The target was an excisionase-family DNA-binding domain from Mycobacteriaceae. The binding site spanned several of its helices, a short connecting loop and the segments near both chain ends.

Target sequence: MTVTKNPAIEADPDELLGTDVIAAEMGVCTETVRRRIRNNELRAVKLGGEFRVRRRWVNEYIDSSLVVA

Starting minibinder, 92 residues: HKYDIKVKLYLLKINDPGSPWQNKVFLVKVDGQPMRVPVQVIREGDIVILRLGGLFKRYRKNMSKDLAKEIKRAIKKEAEKRFGTKVEIIEQ

Computed backbone of the complex, before any changes:
């Protein structure tokens, strides 16, 4: 493992993210993200009336959503 | 040349209803370390426009300008190969 800064190395897999952050990351609107949570495609917890998603759950969602192009 | 960058393109199944943009993801490995780069893609005549999503912006705040430039260059090269036409990258 190199000592250079690599974004994947510095990512905290347990960081909790709001749906607005995830939407911006994926280039979709926030309601699209909420829909994936409500249909159990994207794992989330509800804290204070808001969905929160761990970084590793976003990564798992991306990996499970890949289709060979 | 000092980075080993490998790039693969996949479809991503999340889309806004009615959007003309297609969501895809580049899996990018930099010296063996993986990163996921979601993009939105649209064809405009003879070119493809590739919009980098906010996740790349988060990665960039912790990477050198040289590395960010090399990653974008690698993505553009792979996209041009896969789409068979000129690709222009834009950032958000």
């Amino acid at each position: 493992m190199t000592v250079t800064k690599n974004p994947a190395i510095e990512a905290d897999p347990d960081e909790l993210l709001g749906t607005d952050v995830i939407a911006a990351e994926m280039g979709v609107c926030t309601e699209t993200v909420r829909r994936r949570i409500r249909n159990n495609e994207l794992r989330a917890v509800k804290l204070g009336g808001e969905f929160r998603v761990r970084r590793r759950w976003v990564n798992e969602y991306i990996d499970s959503s890949l289709v060979v192009a | 040349h000092k980075y080993d960058i490998k790039v693969k393109l996949y479809l991503l199944k999340i889309n806004d209803p009615g959007s003309p943009w297609q969501n895809k993801v580049f899996l990018v490995k930099v010296d063996g370390q993986p990163m996921r780069v979601p993009v939105q893609v649209i064809r405009e005549g003879d070119i493809v426009i590739l919009r980098l999503g906010g996740l790349f912006k988060r990665y960039r705040k912790n990477m050198s300008k040289d590395l960010a430039k090399e990653i974008k260059r690698a993505i553009k090269k792979e996209a041009e190969k896969r789409f068979g036409t000129k690709v222009e990258i834009i950032e958000q």

All structures and binding outcomes here were predictions from a modeled interface, not measurements. Each variant was built on the best design so far, called the reference, and compared with it. Mutations always refer to the binder.

## Variant 1

Asp16Ala + Gln33Arg was predicted to weaken binding sharply. In the reference, binder loop residue Asp16 hydrogen-bonded to target Thr32 and the Cys29 backbone, while binder Gln33 rested against target Asn6 and Ile9. The variant could not be placed reliably. Alanine lacks side-chain hydrogen-bond acceptors, a plausible cause, although the added arginine may also have contributed.

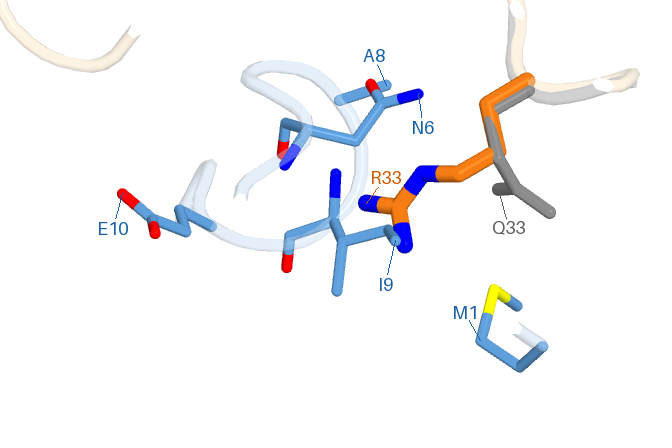
Gln33Arg overlaid on the reference pose near target Asn6 and Ile9, with the old side chain gray, the new one orange and target residues blue. In every panel, a dashed line is a polar contact in that particular model; the text counts only contacts that most of the models share.

## Variant 2

The expectation for Tyr10Val + Leu11Phe was weaker binding. Both positions lay in the binder's first strand, where Tyr10 had contacted target Leu66 and Val68, and Leu11 had met target Val67 through packing and a backbone hydrogen bond. No dependable complex emerged. Shrinking one side chain while enlarging its neighbor may have spoiled the fit to this hydrophobic tail.

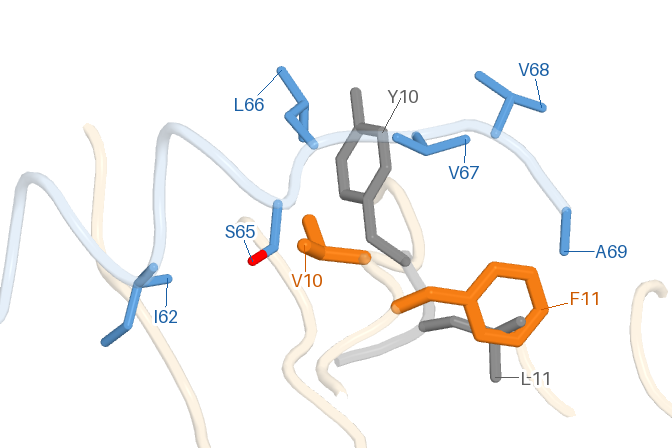
Tyr10Val + Leu11Phe beside target Leu66, Val67 and Val68.

## Variant 3

With Ile14Ala + Pro34Gln, predicted binding deteriorated. Binder loop residue Ile14 had nestled among target Met26, Val28, Thr32, Arg36 and Tyr61, a patch that alanine scarcely reached. Binder Gln34 only grazed target Ile9. The lost packing probably outweighed new contacts from binder Leu12 and Lys13 to target Ser65.

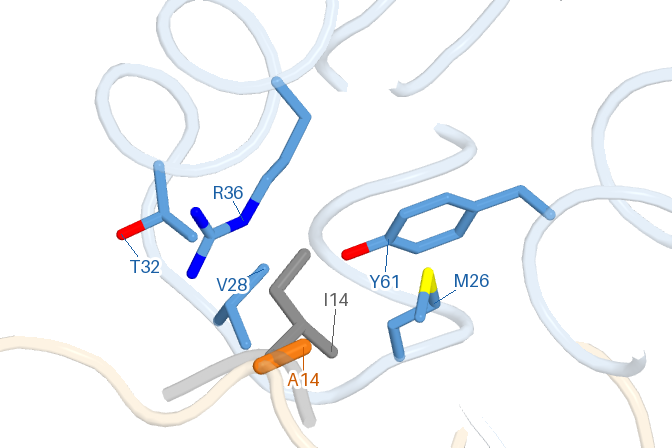
Ile14Ala among target Met26, Val28, Thr32, Arg36 and Tyr61.

## Variant 4

Computation for Leu11Phe + Lys13Trp gave weaker binding. Both original side chains had lain against target Val67, whereas the aromatic replacements made only glancing contacts nearby. Backbone hydrogen bonds from binder position 11 to target Val67 and from binder Gly54 to target Ala24 disappeared, suggesting that the added bulk disturbed the wider fit.

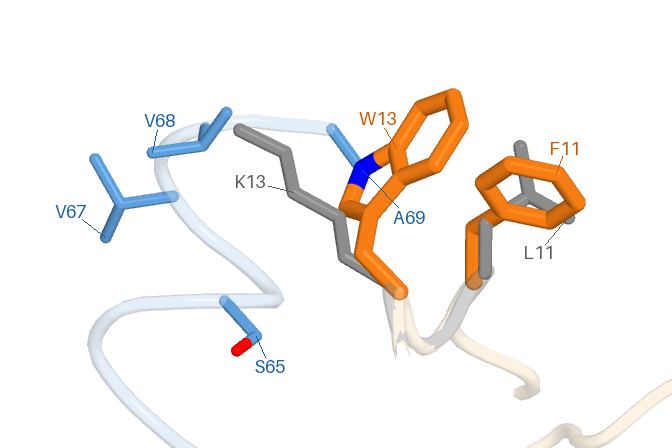
Leu11Phe + Lys13Trp near target Ser65 and Val67.

## Variant 5

For Gln33His + Pro34Asn + Arg36Ser, binding was expected to fall far below the reference. In the binder's third strand, Arg36 had formed a salt bridge with target Asp63 and leaned on target Asn59 and Ile62. Serine was probably too short to substitute, but the complex was uncertain and the three effects could not be separated.

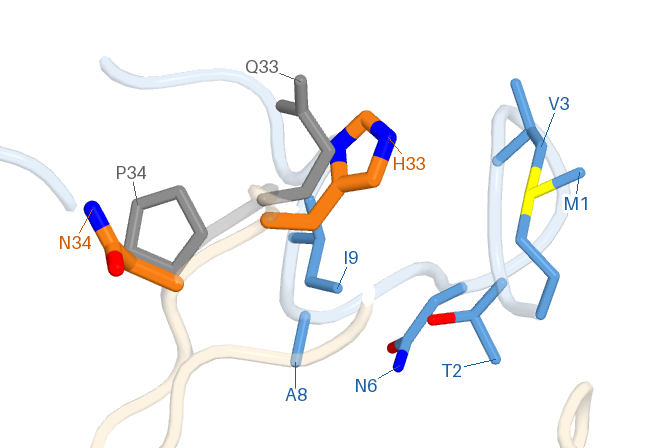
Gln33His + Pro34Asn near target Asn6, Ala8 and Ile9.

## Variant 6

Asp16Asn + Tyr59Pro weakened predicted binding and left the binder's placement uncertain. Asparagine removed the charge from the binder's hydrogen-bond partner for target Cys29 and Thr32. Binder Tyr59 had only brushed target Pro7 and Ala8, but proline there could have distorted the binder's first helix.

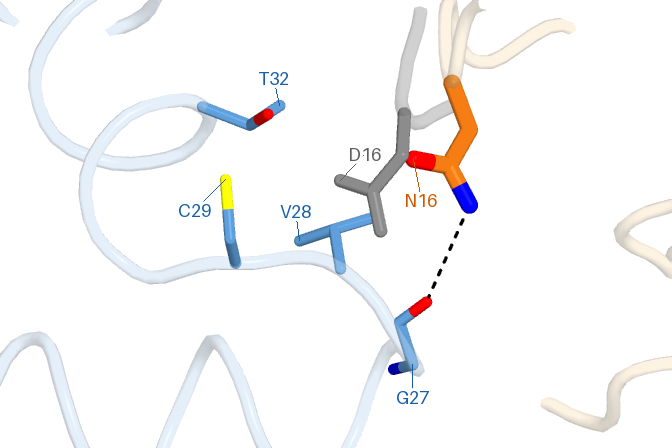
Asp16Asn beside target Val28, Cys29 and Thr32.

## Variant 7

Pro20Asp + Trp21Phe was expected to strengthen binding and became the reference. Neither loop position had made steady target contact. Binder Phe21 now lay against target Gly27, while binder Asp20 still had no partner. The binder shifted, bringing its first strand against target Ala69 and drawing its Ile14 away from target Met26 and Val28. The smaller ring may have suited the exposed backbone at glycine, although neither mutation was tested alone.

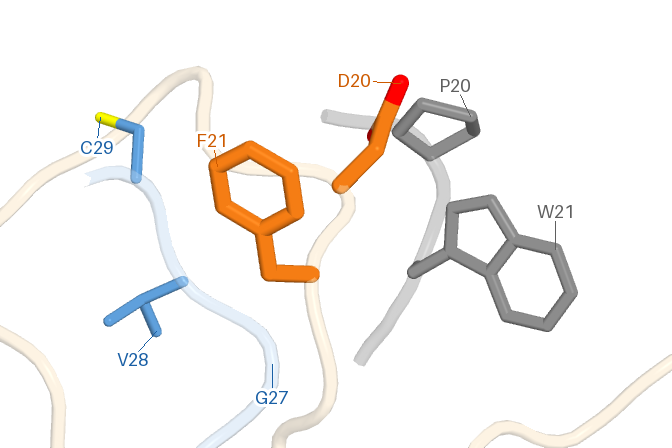
Pro20Asp + Trp21Phe near target Gly27, Val28 and Cys29.

## Variant 8

With Leu9Val + Asp31Glu + Arg58Met, modeled binding deteriorated severely, and no reliable arrangement was found. In the reference, binder Leu9 contacted target Ala69, and binder Asp31 skimmed target Asn6. Binder Arg58, in the first helix, formed a salt bridge with target Glu10 despite lying near the like-charged target Arg55. Neutral methionine may have lost more attraction than it relieved repulsion.

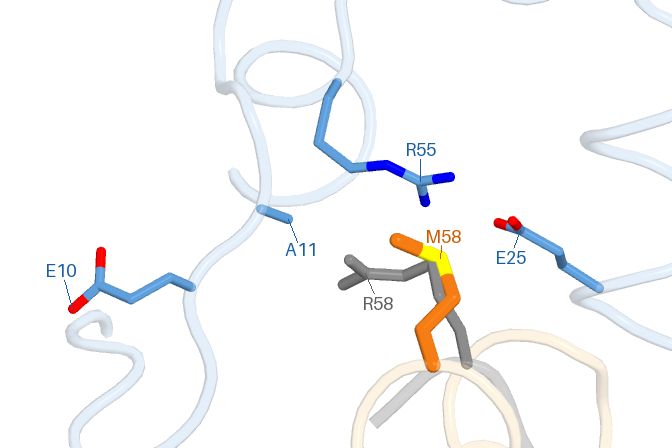
Arg58Met near target Glu10, Glu25 and Arg55.

## Variant 9

The computed result for Leu11Val + Arg58Glu was much weaker binding, with no trustworthy complex. Valine shortened the side chain that had reached target Ala69. Glutamate reversed the charge facing target Glu10, plausibly turning attraction into repulsion.

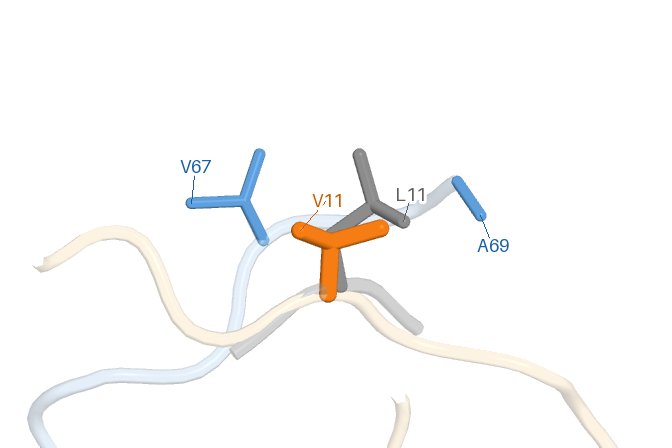
Leu11Val beside target Val67 and Ala69.

## Variant 10

For Gly53Ala + Arg58Lys, binding was expected to decrease steeply, and the pose was unresolved. Lysine kept the positive charge but may not have reproduced arginine's geometry at target Glu10. Alternatively, the binder loop at Gly53, in marginal contact with target Glu25, may have needed glycine's flexibility.

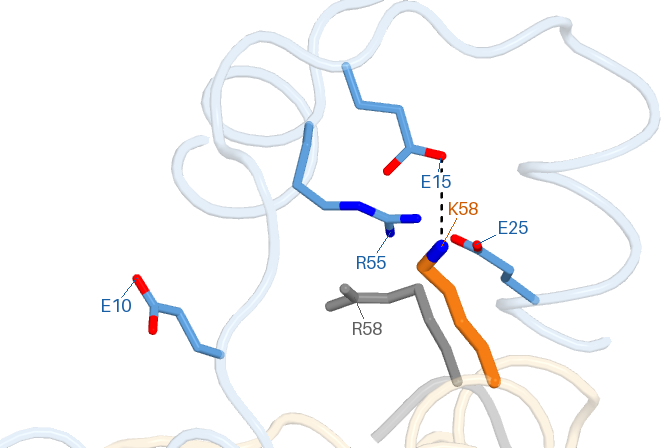
Arg58Lys near target Glu10, Glu15, Glu25 and Arg55.

## Variant 11

Lys13His + Asp31Glu greatly weakened predicted binding. Binder Lys13 had shared a backbone hydrogen bond with target Ser65 and lain along target Val67, whereas binder Asp31 hardly met target Asn6. Histidine's ring may have fitted less well than a flexible chain, but no reliable structure was available to support this.

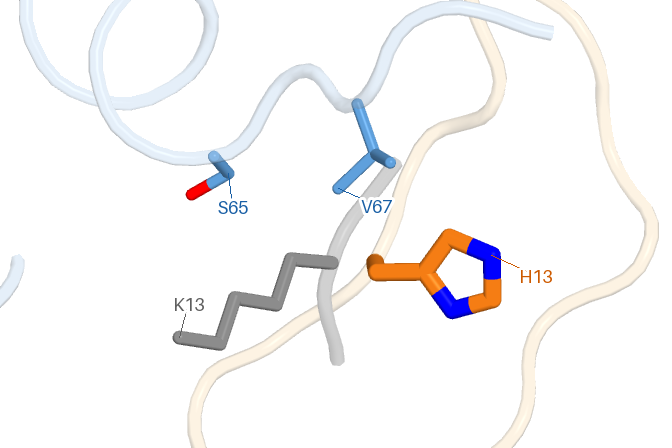
Lys13His beside target Ser65 and Val67.

## Variant 12

The expectation for Leu11Pro + Asp46Gly was far weaker binding. Binder Leu11 had paired with the backbone of target Val67 and touched target Ala69, while binder loop residue Asp46 had no steady partner. Both mutations altered backbone flexibility, but the variant had no dependable pose, and the contacts did not identify the cause.

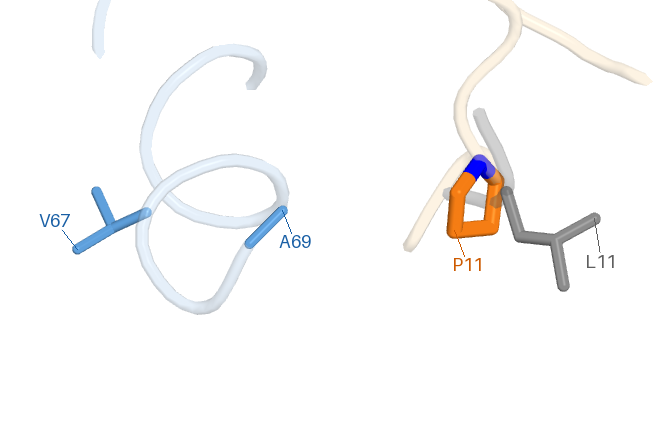
Leu11Pro near target Val67 and Ala69.

## Variant 13

With Leu11Pro + Lys24Trp, predicted binding improved, and both mutations were carried forward. Binder Pro11 packed against target Val67 and kept the backbone hydrogen bond, presumably through its carbonyl, since proline has no amide hydrogen. The binder moved, returning its Ile14 to target Met26 and Val28, while its Leu12 exchanged target Ile62 for Leu66.

Binder Trp24, in the second strand, made no lasting target contact. The contrast with variant 12 suggested that proline was tolerated and that the accompanying mutation mattered indirectly.

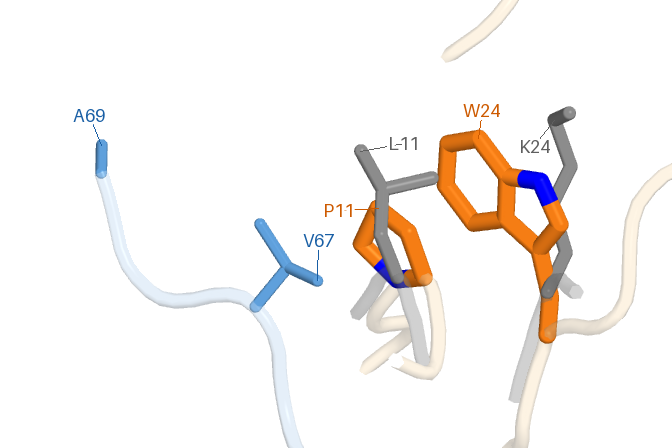
Leu11Pro + Lys24Trp, shown with target Val67 and Ala69.

## Variant 14

Computation for Phe26Ala + Gln40Asn + Ile42Arg gave tighter binding, making this the reference. In the binder's third strand, Gln40 had hydrogen-bonded to the backbone of target Gly27, and the shorter asparagine engaged that of target Met26 instead. Binder positions 26 and 42 still lacked steady contacts, and binder Ile14 lost packing with target Met26, Val28 and Thr32. The contacts did not clearly explain the gain.

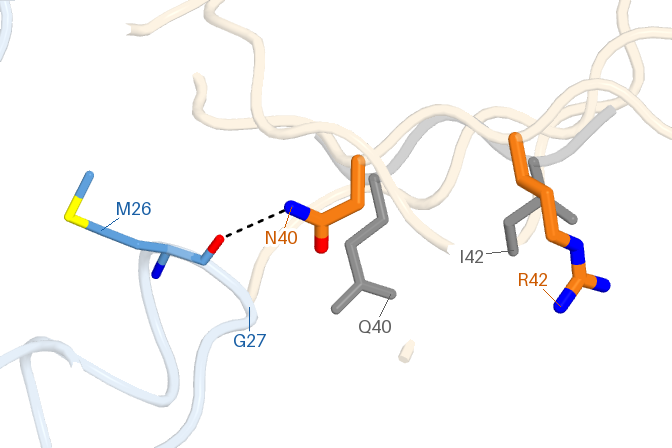
Gln40Asn + Ile42Arg, shown with target Met26 and Gly27.

## Variant 15

For Pro11Glu + Asn15Asp, binding was expected to stay about level, and the reference was retained. Binder Glu11 preserved both the backbone bond and the packing with target Val67. Binder Asp15, like asparagine, only grazed target Thr32 and Arg35, so the added charges apparently found no useful partners.

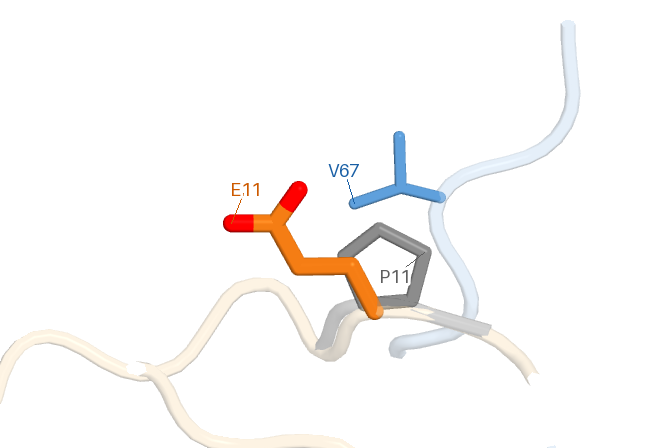
Pro11Glu beside target Val67.

## Variant 16

Arg36Gln + Tyr59Trp improved predicted binding and was adopted. Binder Gln36 replaced the salt bridge to target Asp63 with a hydrogen bond, added another to the backbone of target Asn59, and stayed against target Ile62. Binder Trp59 covered target Pro7, Ala8 and Ala11, in a region tyrosine had only skimmed. Either the amide's hydrogen bonds or the larger ring's fit over small nonpolar residues could have produced the gain.

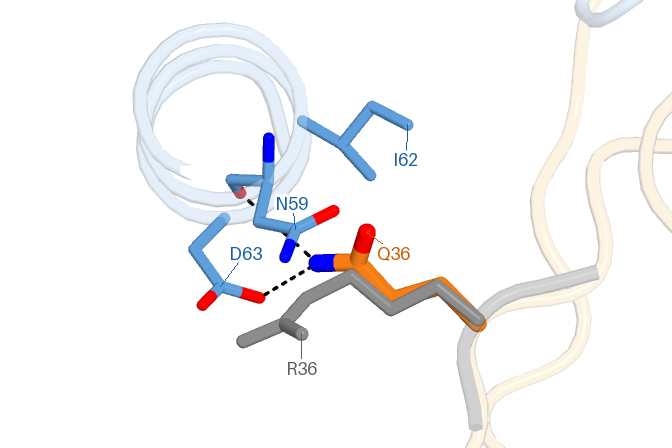
Arg36Gln beside target Asn59, Ile62 and Asp63.

## Variant 17

Leu12Tyr + Pro34Arg was expected to weaken binding. Binder Tyr12 contacted target Ile62 and Leu66, where leucine had met target Ser65 and Leu66. Binder Arg34 gained a salt bridge to target Asp63 but lost proline's backbone bond to target Asn6 and its packing with target Ile9. Those losses may have outweighed both the bridge and new contacts made by binder Lys13 and Ile14.

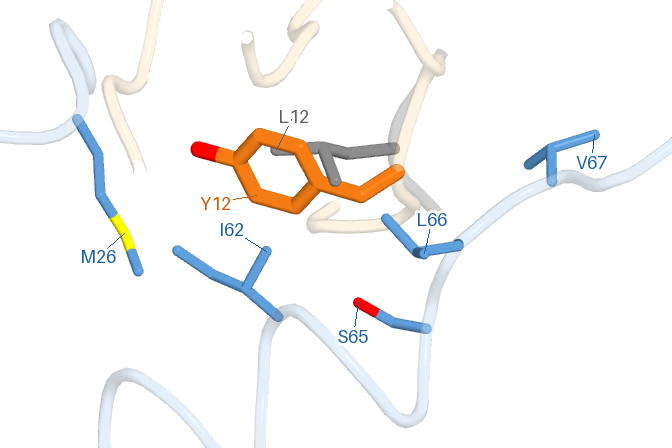
Leu12Tyr near target Ile62, Ser65 and Leu66.

## Variant 18

With Pro38Ser + Leu55Val, modeled binding deteriorated greatly, leaving no credible pose. Binder Pro38, in the third strand, had rested on target Met26, and binder Leu55, in the first helix, on target Glu25. Both mutations reduced nonpolar surface and may have loosened this patch; valine is also less favorable in helices.

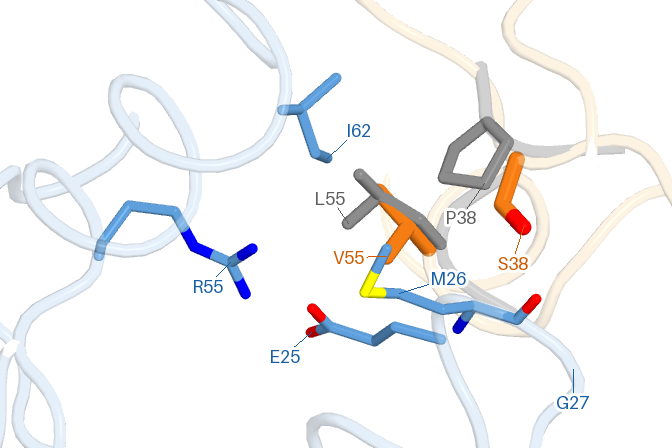
Pro38Ser + Leu55Val overlaid on the reference pose near target Glu25 and Met26.

## Final design

Variant 16 was the best overall, with predicted binding far stronger than that of the starting design. It carried Leu11Pro + Pro20Asp + Trp21Phe + Lys24Trp + Phe26Ala + Arg36Gln + Gln40Asn + Ile42Arg + Tyr59Trp.

Final sequence: HKYDIKVKLYPLKINDPGSDFQNWVALVKVDGQPMQVPVNVRREGDIVILRLGGLFKRWRKNMSKDLAKEIKRAIKKEAEKRFGTKVEIIEQ

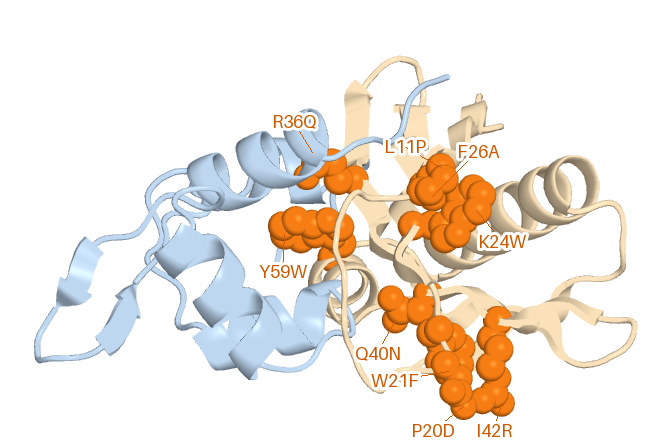
The final complex, with the target pale blue, the binder pale orange and side chains that differ from the start as orange spheres.

## What the predictions favored

Along the target's Ser65–Val67 segment, the predictions favored packing from binder positions 10–13 and backbone hydrogen bonds from positions 11 and 13. Leucine, proline and glutamate each supported that pairing at position 11. Around the target's Met26–Thr32 region, they favored a sizable hydrophobic residue at binder position 14, aspartate at 16 and an amide at 40. Binder Pro38, Gly54 and Leu55 engaged target Ala24–Met26.

Elsewhere, the preferred design placed binder Gln36 against target Asn59 and Asp63, binder Arg58 near target glutamates, and binder Gln33, Pro34 and Trp59 on the target's N-terminal region.

The predictions disfavored variants that shrank binder positions 10, 14, 38 or 55, put aromatic rings at 11–13, or replaced Asp16, Pro34 or Arg58. Because every variant combined mutations, these single-position preferences remained inferences.